# Redesigning a minibinder against a MarR-type protein

The target's only tryptophan sat near its N terminus, in a binding site built from hydrophobic helical surfaces, scattered charges and the C-terminal tail. That target was a bacterial HTH marR-type domain-containing protein, possibly one domain of a longer chain, and the binder was a helical miniprotein of 67 residues.

Target sequence: MLQDAQDFLALWKDLINRVVFLEKRYVFCYEDLRLHPSELHVLLAIHNEPEANATRLAARLGVTKGAVSQALKRLEGKGVIIKSVDPSQKNEVTVLFTTVGRRAVESFLTQRSVARQRFHKHLSSLSETEKETLRRFLEEATSFLPLGK

Starting binder: SEEEGEEALYALSPEELDNMSDEELERFLRERMGEIGFIYAALFRILKFKLGRSFSPSRFAFLMQFL

Folding the sequences together gives this model.
Amino acid sequence: MLQDAQDFLALWKDLINRVVFLEKRYVFCYEDLRLHPSELHVLLAIHNEPEANATRLAARLGVTKGAVSQALKRLEGKGVIIKSVDPSQKNEVTVLFTTVGRRAVESFLTQRSVARQRFHKHLSSLSETEKETLRRFLEEATSFLPLGK
Amino acid sequence: SEEEGEEALYALSPEELDNMSDEELERFLRERMGEIGFIYAALFRILKFKLGRSFSPSRFAFLMQFL
Repeated sequence: MLQDAQDFLALWKDLINRVVFLEKRYVFCYEDLRLHPSELHVLLAIHNEPEANATRLAARLGVTKGAVSQALKRLEGKGVIIKSVDPSQKNEVTVLFTTVGRRAVESFLTQRSVARQRFHKHLSSLSETEKETLRRFLEEATSFLPLGK
Repeated sequence: SEEEGEEALYALSPEELDNMSDEELERFLRERMGEIGFIYAALFRILKFKLGRSFSPSRFAFLMQFL
């Protein structure tokens, strides 16, 4: 009983640490490209709203225009995007993928799709009772964690 | 469907997300994410606790794009 609880706590802690690690340290690698989470976020925003300008990207990403500008500069230096000036938008910069940039984003999205399908398959293999037990455990285990303030 | 699951989360702008209270986001996750909603809600609470006040709803939505 106590040993089983200790083993479960160790697994729980490991899961939490891995998720925090992803938030802080994740790097996506494609060929010679190394893309940090902030760079991927920008690329995904471009993928989801093609030809968005820097002002629009900053709004979509919830960051400053300066932060977007720095990320775009790094991405351009890595050969994943091209900047284009749009005279009809007060010379706002719009952003397009290079061939390798598009392939890198598509590779990331494919890997994410595979991982999600595997996760859904595991979840679908559980009975409704087992899913309810898992749901209650997660709710109880997190109920004491304060939200904002 | 397009109104449930991760697509519903990604349809919200960072401004819309960050105008939600943490409690509103947790409720959104439970109600709009379908069968996986309880997992996302638990992750949000854990990450908010571990990462602190700087971890916003928009940062959460961004992180979930890797999962």

All structures and outcomes here were predicted by computation, and none was tested at the bench.

In the starting model, binder helix 4 lay against target W12, I16, V19, F119 and L138. Helix 3 met the target's tail at L147, while helix 5 reached the surface around target Y26, P37 and F108. Each round made its replacements in the best design so far.

## Round 1: L51I/L63A

The L51I/L63A variant probably bound about as strongly as the start, according to the model, and was not kept. At the end of binder helix 4, I51 held leucine's contact with target E23 and added K24. In helix 5, shortening L63 to alanine preserved the contact with target L22 but gave up E23. Hydrogen bonds to target R112 and R116 disappeared and one to H120 formed, so gains and losses may have cancelled.

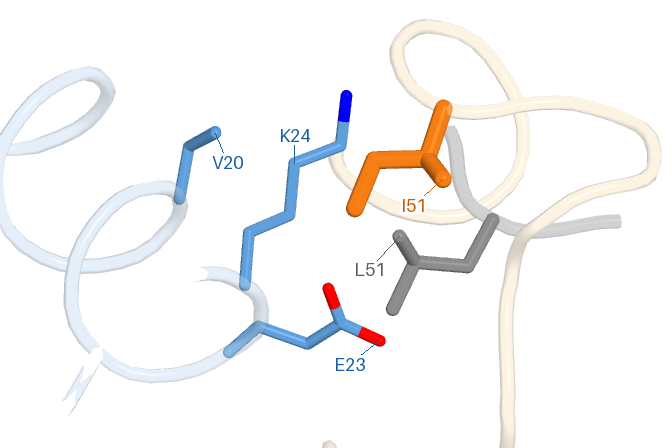
L51I near target V20, E23 and K24, with the old side chain in gray, the new one in orange and target residues in blue. The close-ups each come from a single predicted structure, whose polar contacts are dashed; a bond that most other predictions lack is treated as absent in the text.

## Round 2: F38Q/L51I

Computed against the starting design, F38Q/L51I was negative for binding. Binder F38, in helix 4, had rested against target L134, R135 and L138, and the variant could not be placed reliably. Since L51I had appeared in a tolerated pair, suspicion fell on glutamine, whose polar amide would be a poor partner for those leucines.

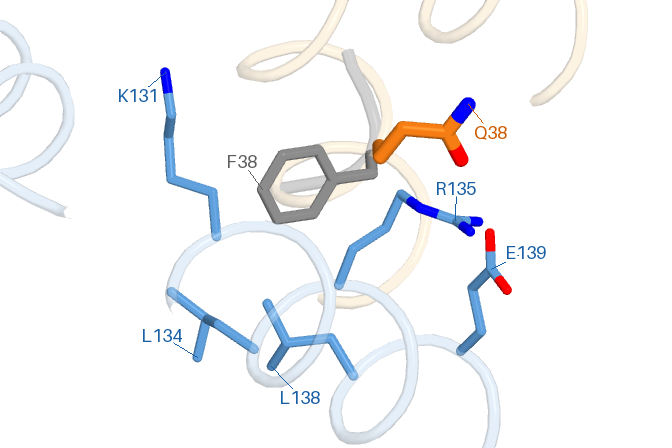
F38Q beside target L134, R135 and L138.

## Round 3: P14A/L67I

Following P14A/L67I, the binder was expected to hold the target about as tightly as before, and the start was retained. Binder P14, in helix 2, had touched target R60 and L61, whereas alanine made a main-chain hydrogen bond with R60. At the binder's C terminus, isoleucine met target V19 in place of L22. Both looked like even trades.

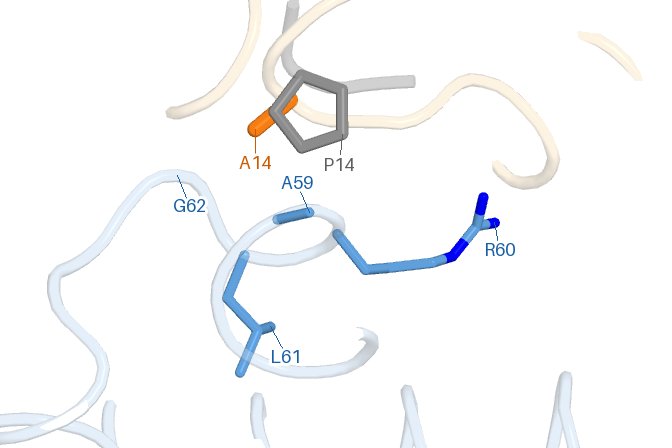
P14A beside target A59, R60, L61 and G62.

## Round 4: E6I/Q65L

For E6I/Q65L, the predicted call was no difference, and neither replacement was kept. In binder helix 1, isoleucine lost E6's salt bridge and only grazed target R116, and binder Y10 lost its hydrogen bond to the same arginine. In helix 5, L65 kept the contact with target L44 and the backbone hydrogen bond to R112 while also reaching H41. The extra packing may have offset the polar losses.

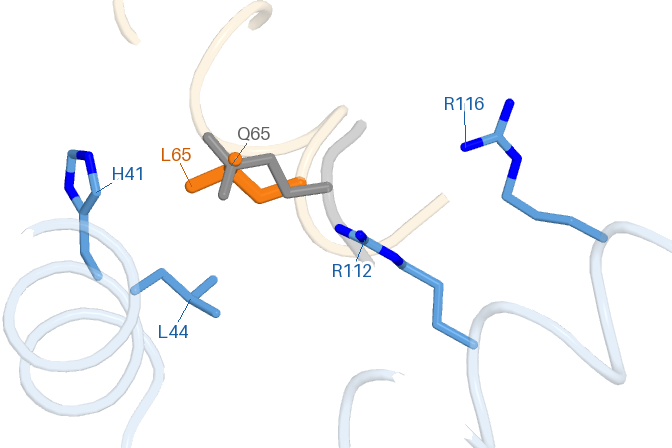
Q65L among target H41, L44, R112 and R116.

## Round 5: R30N/F38W

The R30N/F38W variant was predicted to bind less strongly, and its position on the target was uncertain. Binder R30, in helix 3, had formed a salt bridge with target E139, which a short, neutral asparagine could not reproduce. Tryptophan at binder position 38 may also have been too bulky beside target L134, R135 and L138. Either could have caused the loss.

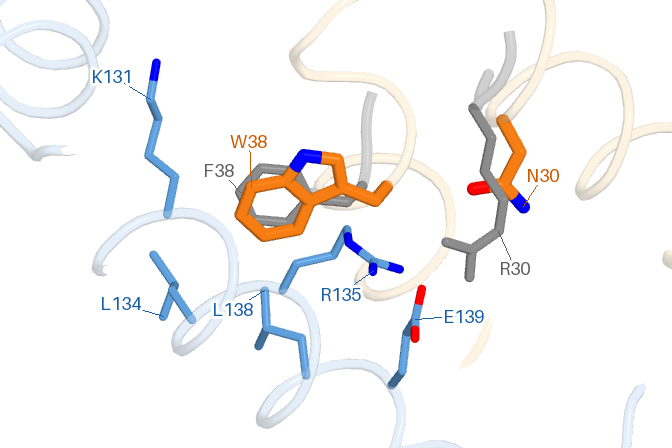
R30N/F38W with target K131, L134, R135, L138 and E139.

## Round 6: F38Q/L47Y

Set against the start, F38Q/L47Y had a negative computed effect on binding and gave no dependable complex. Both replacements added polar groups to binder helix 4: an amide near target L134 and L138, and a bulky phenol where L47 had touched target V19. A second loss with F38Q strengthened the case against it, though it was never tried alone.

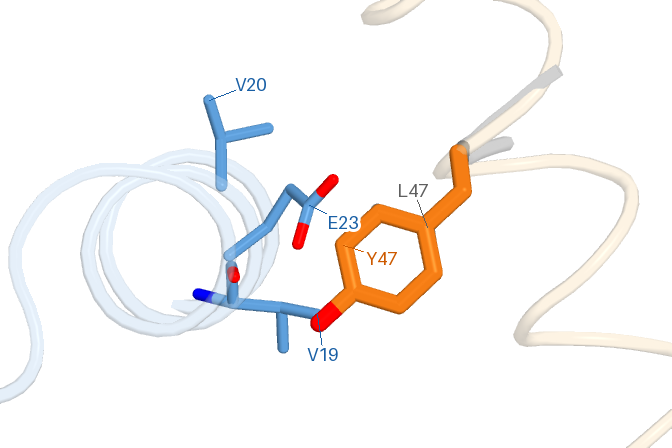
L47Y, superimposed on the earlier design's pose, near target V19, V20 and E23.

## Round 7: F44I/F66E

After F44I/F66E, the binder was expected to grip less tightly, and the model could not settle on a placement. F44 in binder helix 4 had contacted target L147, and F66 in helix 5 had nestled among target Y26, P37, L40 and F108. Burying a carboxylate in that hydrophobic pocket would probably be costly, although losing the ring at position 44 may have contributed.

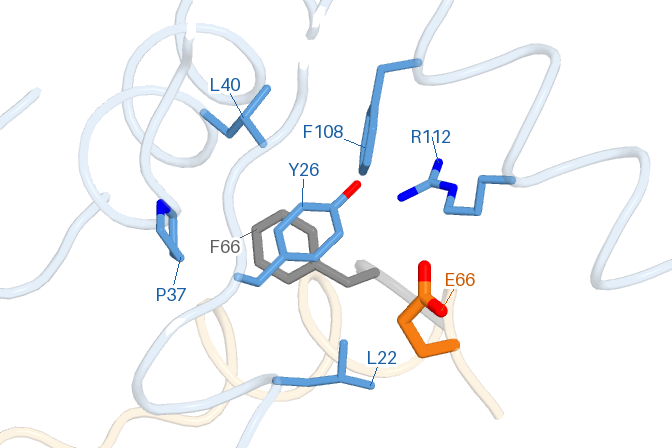
F66E, overlaid on the earlier design's pose, among target Y26, P37, L40 and F108.

## Round 8: R30N/F66E

The modelled verdict on R30N/F66E was worse binding. The pair removed the binder's charged partner for target E139 and again put an acid at the position facing target Y26 and F108. No trustworthy structure emerged, and because both replacements had appeared only in losing pairs, their effects could not be separated.

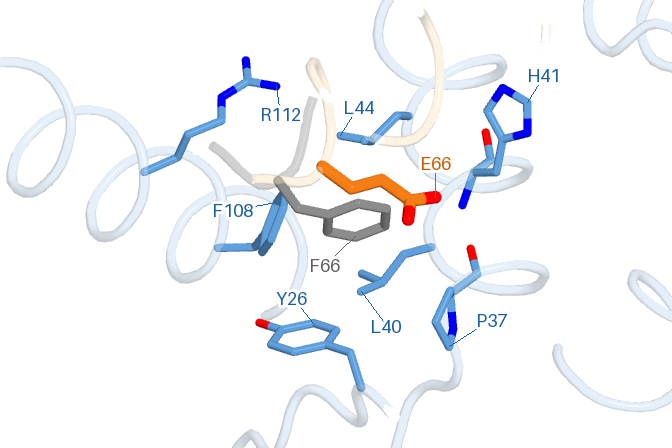
F66E, laid onto the earlier design's pose, with target Y26, P37, L40, H41 and F108.

## Round 9: R45Q/Q65D

The R45Q/Q65D variant probably bound less strongly, by the model's estimate, and its contacts were unresolved. Binder R45, in helix 4, had lain against target T142 and L147 and hydrogen-bonded to the backbone of L145, a reach that glutamine might not match. Aspartate at binder position 65 also brought a charge toward target L44, where glutamine and leucine had both been accommodated.

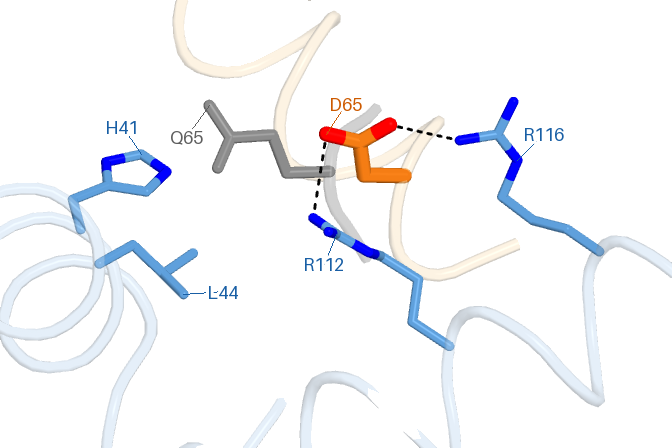
Q65D among target H41, L44, R112 and R116.

## Round 10: R53Y/L67E

Compared with the start, R53Y/L67E came out negative for predicted binding, with no convincing arrangement of the chains. Binder R53 lay in a loop without a persistent target contact, whereas the terminal L67 had touched target L22. A charge in place of that leucine offered the simpler explanation, but an indirect effect of the tyrosine remained possible.

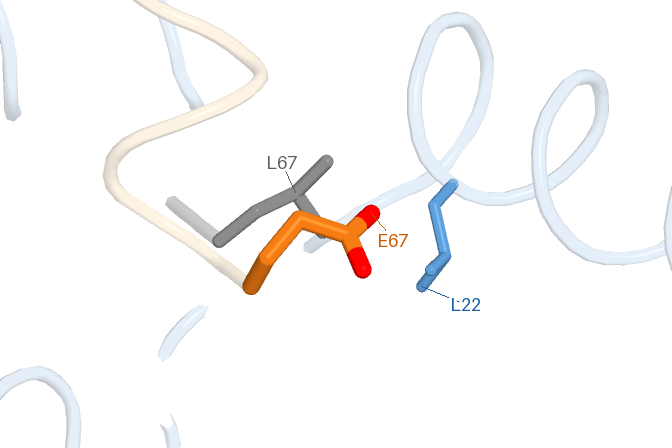
L67E beside target L22.

## Round 11: E23A/F62E

Following E23A/F62E, binding was expected to be about as tight as before, so the start remained the best design so far. In binder helix 3, alanine barely reached target L147, which E23 had leaned on. In helix 5, E62 kept F62's contact with target H41 but lost P37. Elsewhere, binder I36 and I39 gained target L123, while binder F44 and F66 lost L147 and Y26, respectively. Position 62 apparently tolerated an acid, perhaps because histidine was a polar neighbour.

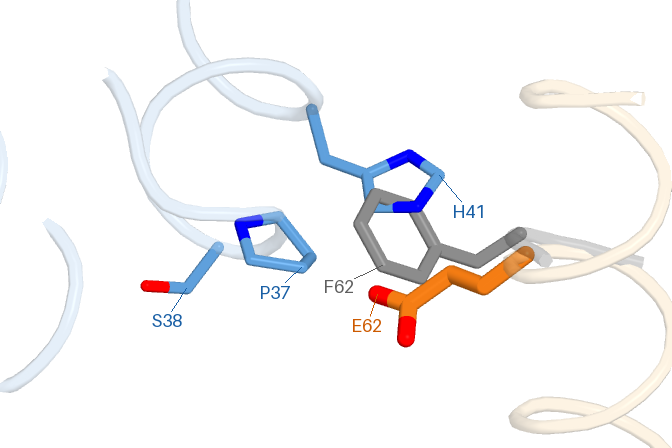
F62E near target P37, S38 and H41.

## Round 12: D22P/F49Y

The D22P/F49Y variant was predicted to bind more strongly, and both replacements were carried forward. P22 stayed against target L147 but lost aspartate's packing and hydrogen bond with G148. In helix 4, Y49 kept the ring's contacts with target L145 and P146. Binder R45 and K48 gained packing against target L145 and L147, respectively, suggesting a closer fit to the tail. Proline may have steadied the start of helix 3, but neither replacement could be credited alone.

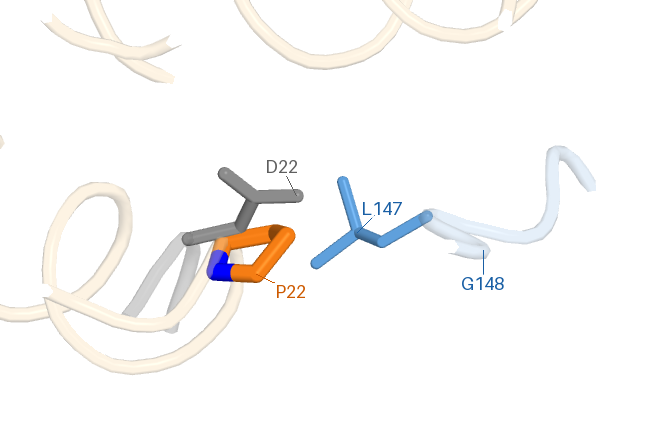
D22P beside target L147 and G148.

## Round 13: Y49R/L63R

Computed against the new best design, Y49R/L63R was unfavorable for binding and left the binder's orientation in doubt. Binder Y49 had covered target L145 and P146, and binder L63 had met target L22 and E23. Arginine's charged tip probably suited these largely nonpolar contacts poorly, even with the target's E23 nearby.

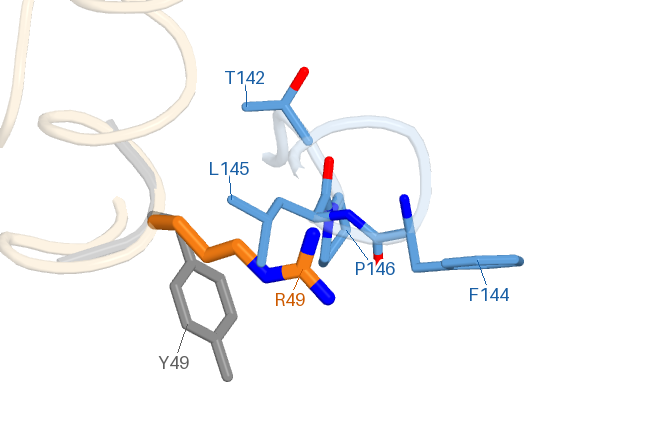
Y49R, superimposed on the earlier design's pose, near target T142, F144, L145 and P146.

## Round 14: P22H/R30H

With P22H/R30H, the binder was expected to hold less tightly, and no reliable contacts could be read. Both replacements fell in helix 3, one removing the proline against target L147 and the other the arginine paired with target E139. Histidine, shorter and mostly neutral, was unlikely to sustain that salt bridge, in keeping with the losses involving R30N.

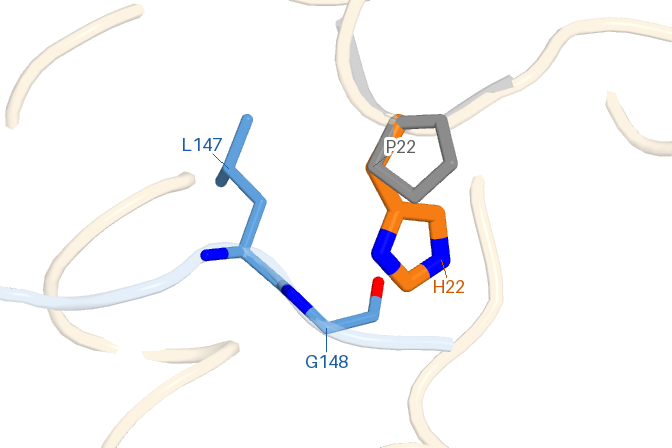
P22H, overlaid on the earlier design's pose, beside target L147 and G148.

## Round 15: E2G/R59Y

For E2G/R59Y, the predicted call was far worse, without a credible binding geometry. In the best design so far, binder E2 had touched and hydrogen-bonded to target H120, while R59 in helix 5 had formed a salt bridge with target E23. Removing both charged side chains might explain the large drop, and glycine could also have frayed helix 1.

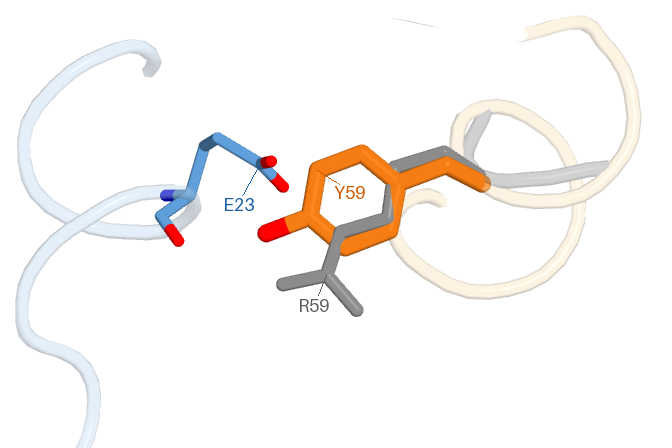
R59Y, laid onto the earlier design's pose, beside target E23.

## Round 16: K50F/L63I

The K50F/L63I variant probably bound less strongly in the model, which placed it with little confidence. Binder K50, in helix 4, had lain against target I16, and L63 against target L22 and E23. A rigid ring may have fitted less well than flexible lysine, and β-branched isoleucine favors helices less than leucine or the previously tolerated alanine. The contacts alone did not explain the loss.

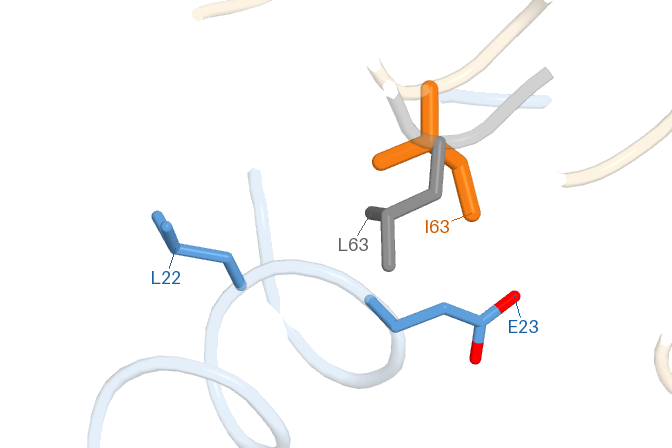
L63I beside target L22 and E23.

## Round 17: L29M/F66I

Against the best design so far, L29M/F66I was computed to be positive for binding, and both replacements were kept. Neither leucine nor methionine at binder position 29, in helix 3, touched the target consistently. I66 retained target Y26, P37 and F108 but lost L40, so the pocket apparently accepted a smaller hydrophobe. Binder E35 gained packing against target K131, while Y10 lost its hydrogen bond to target R116. These modest shifts did not clearly account for the gain.

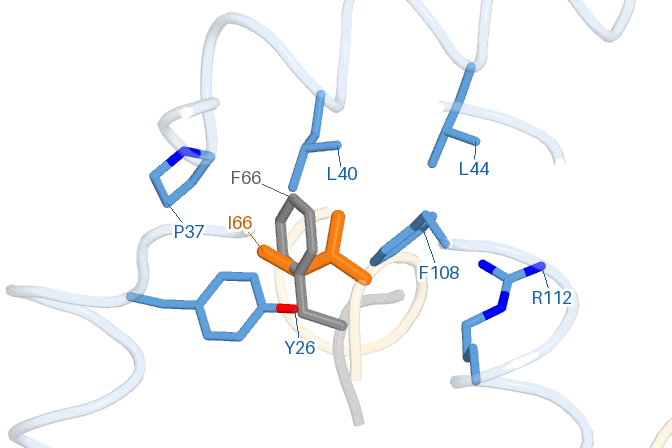
F66I among target Y26, P37, L40 and F108.

## Round 18: Y10D/F38V

Following Y10D/F38V, the binder was predicted to bind far more tightly, and the pair was adopted. In helix 1, Y10 had only brushed target R116, whereas D10 formed salt bridges with both R112 and R116. Binder E3 and E6 also gained contacts with target H120. V38 kept target R135 and L138 but released L134, and binder E35 lost its salt bridge to target K131. Charge pairing was an attractive explanation, although compact, nonpolar valine may also have helped seat helix 4.

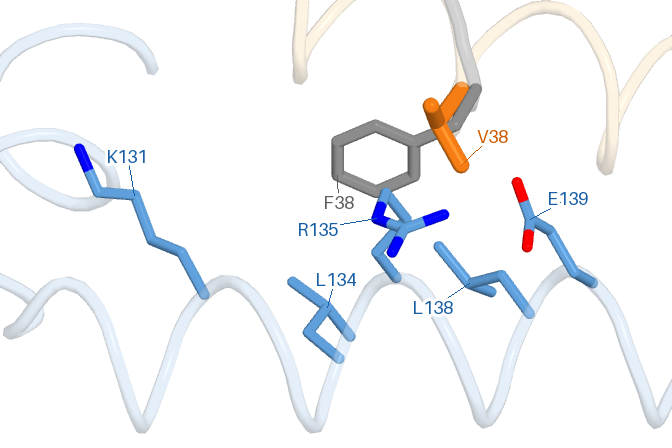
F38V beside target L134, R135 and L138.

## The resulting design

The best design overall came from round 18 and carried Y10D/D22P/L29M/F38V/F49Y/F66I. Its predicted binding was far better than the start's, with moderate confidence in the modelled interface.

Final binder: SEEEGEEALDALSPEELDNMSPEELERFMRERMGEIGVIYAALFRILKYKLGRSFSPSRFAFLMQIL

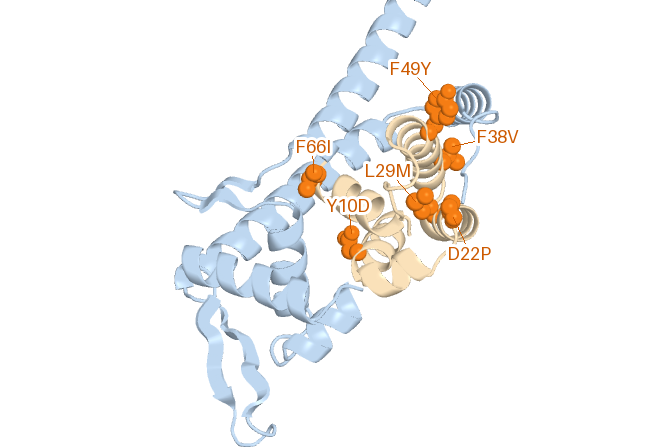
The whole final complex, with the target in pale blue, the binder in pale orange and side chains that differ from the start as orange spheres.

## What this target wants from a binder

The predictions favored a hydrophobic face on binder helix 4. I36, V38, I39 and A42 covered the patch around target F119, L123 and L138, while I46 and L47 met target W12, I16 and V19. Valine sufficed at binder position 38, as did isoleucine at 66 in helix 5. Along the target's tail, the favored binder had proline at 22, arginine at 45 and an aromatic ring at 49.

Around that core, the predictions favored complementary charges: aspartate at binder position 10 for target R112 and R116, and arginines at 30 and 59 for target E139 and E23. Binder positions 6, 14, 23 and 62 appeared more forgiving.

Replacements always came in pairs, so the cautions remained inferences. The predictions argued against giving up the arginines at binder positions 30, 45 and 59, against glutamine or tryptophan at 38, against arginine at 49 or 63, and against acids at 65, 66 or 67, where the target presented hydrophobic side chains.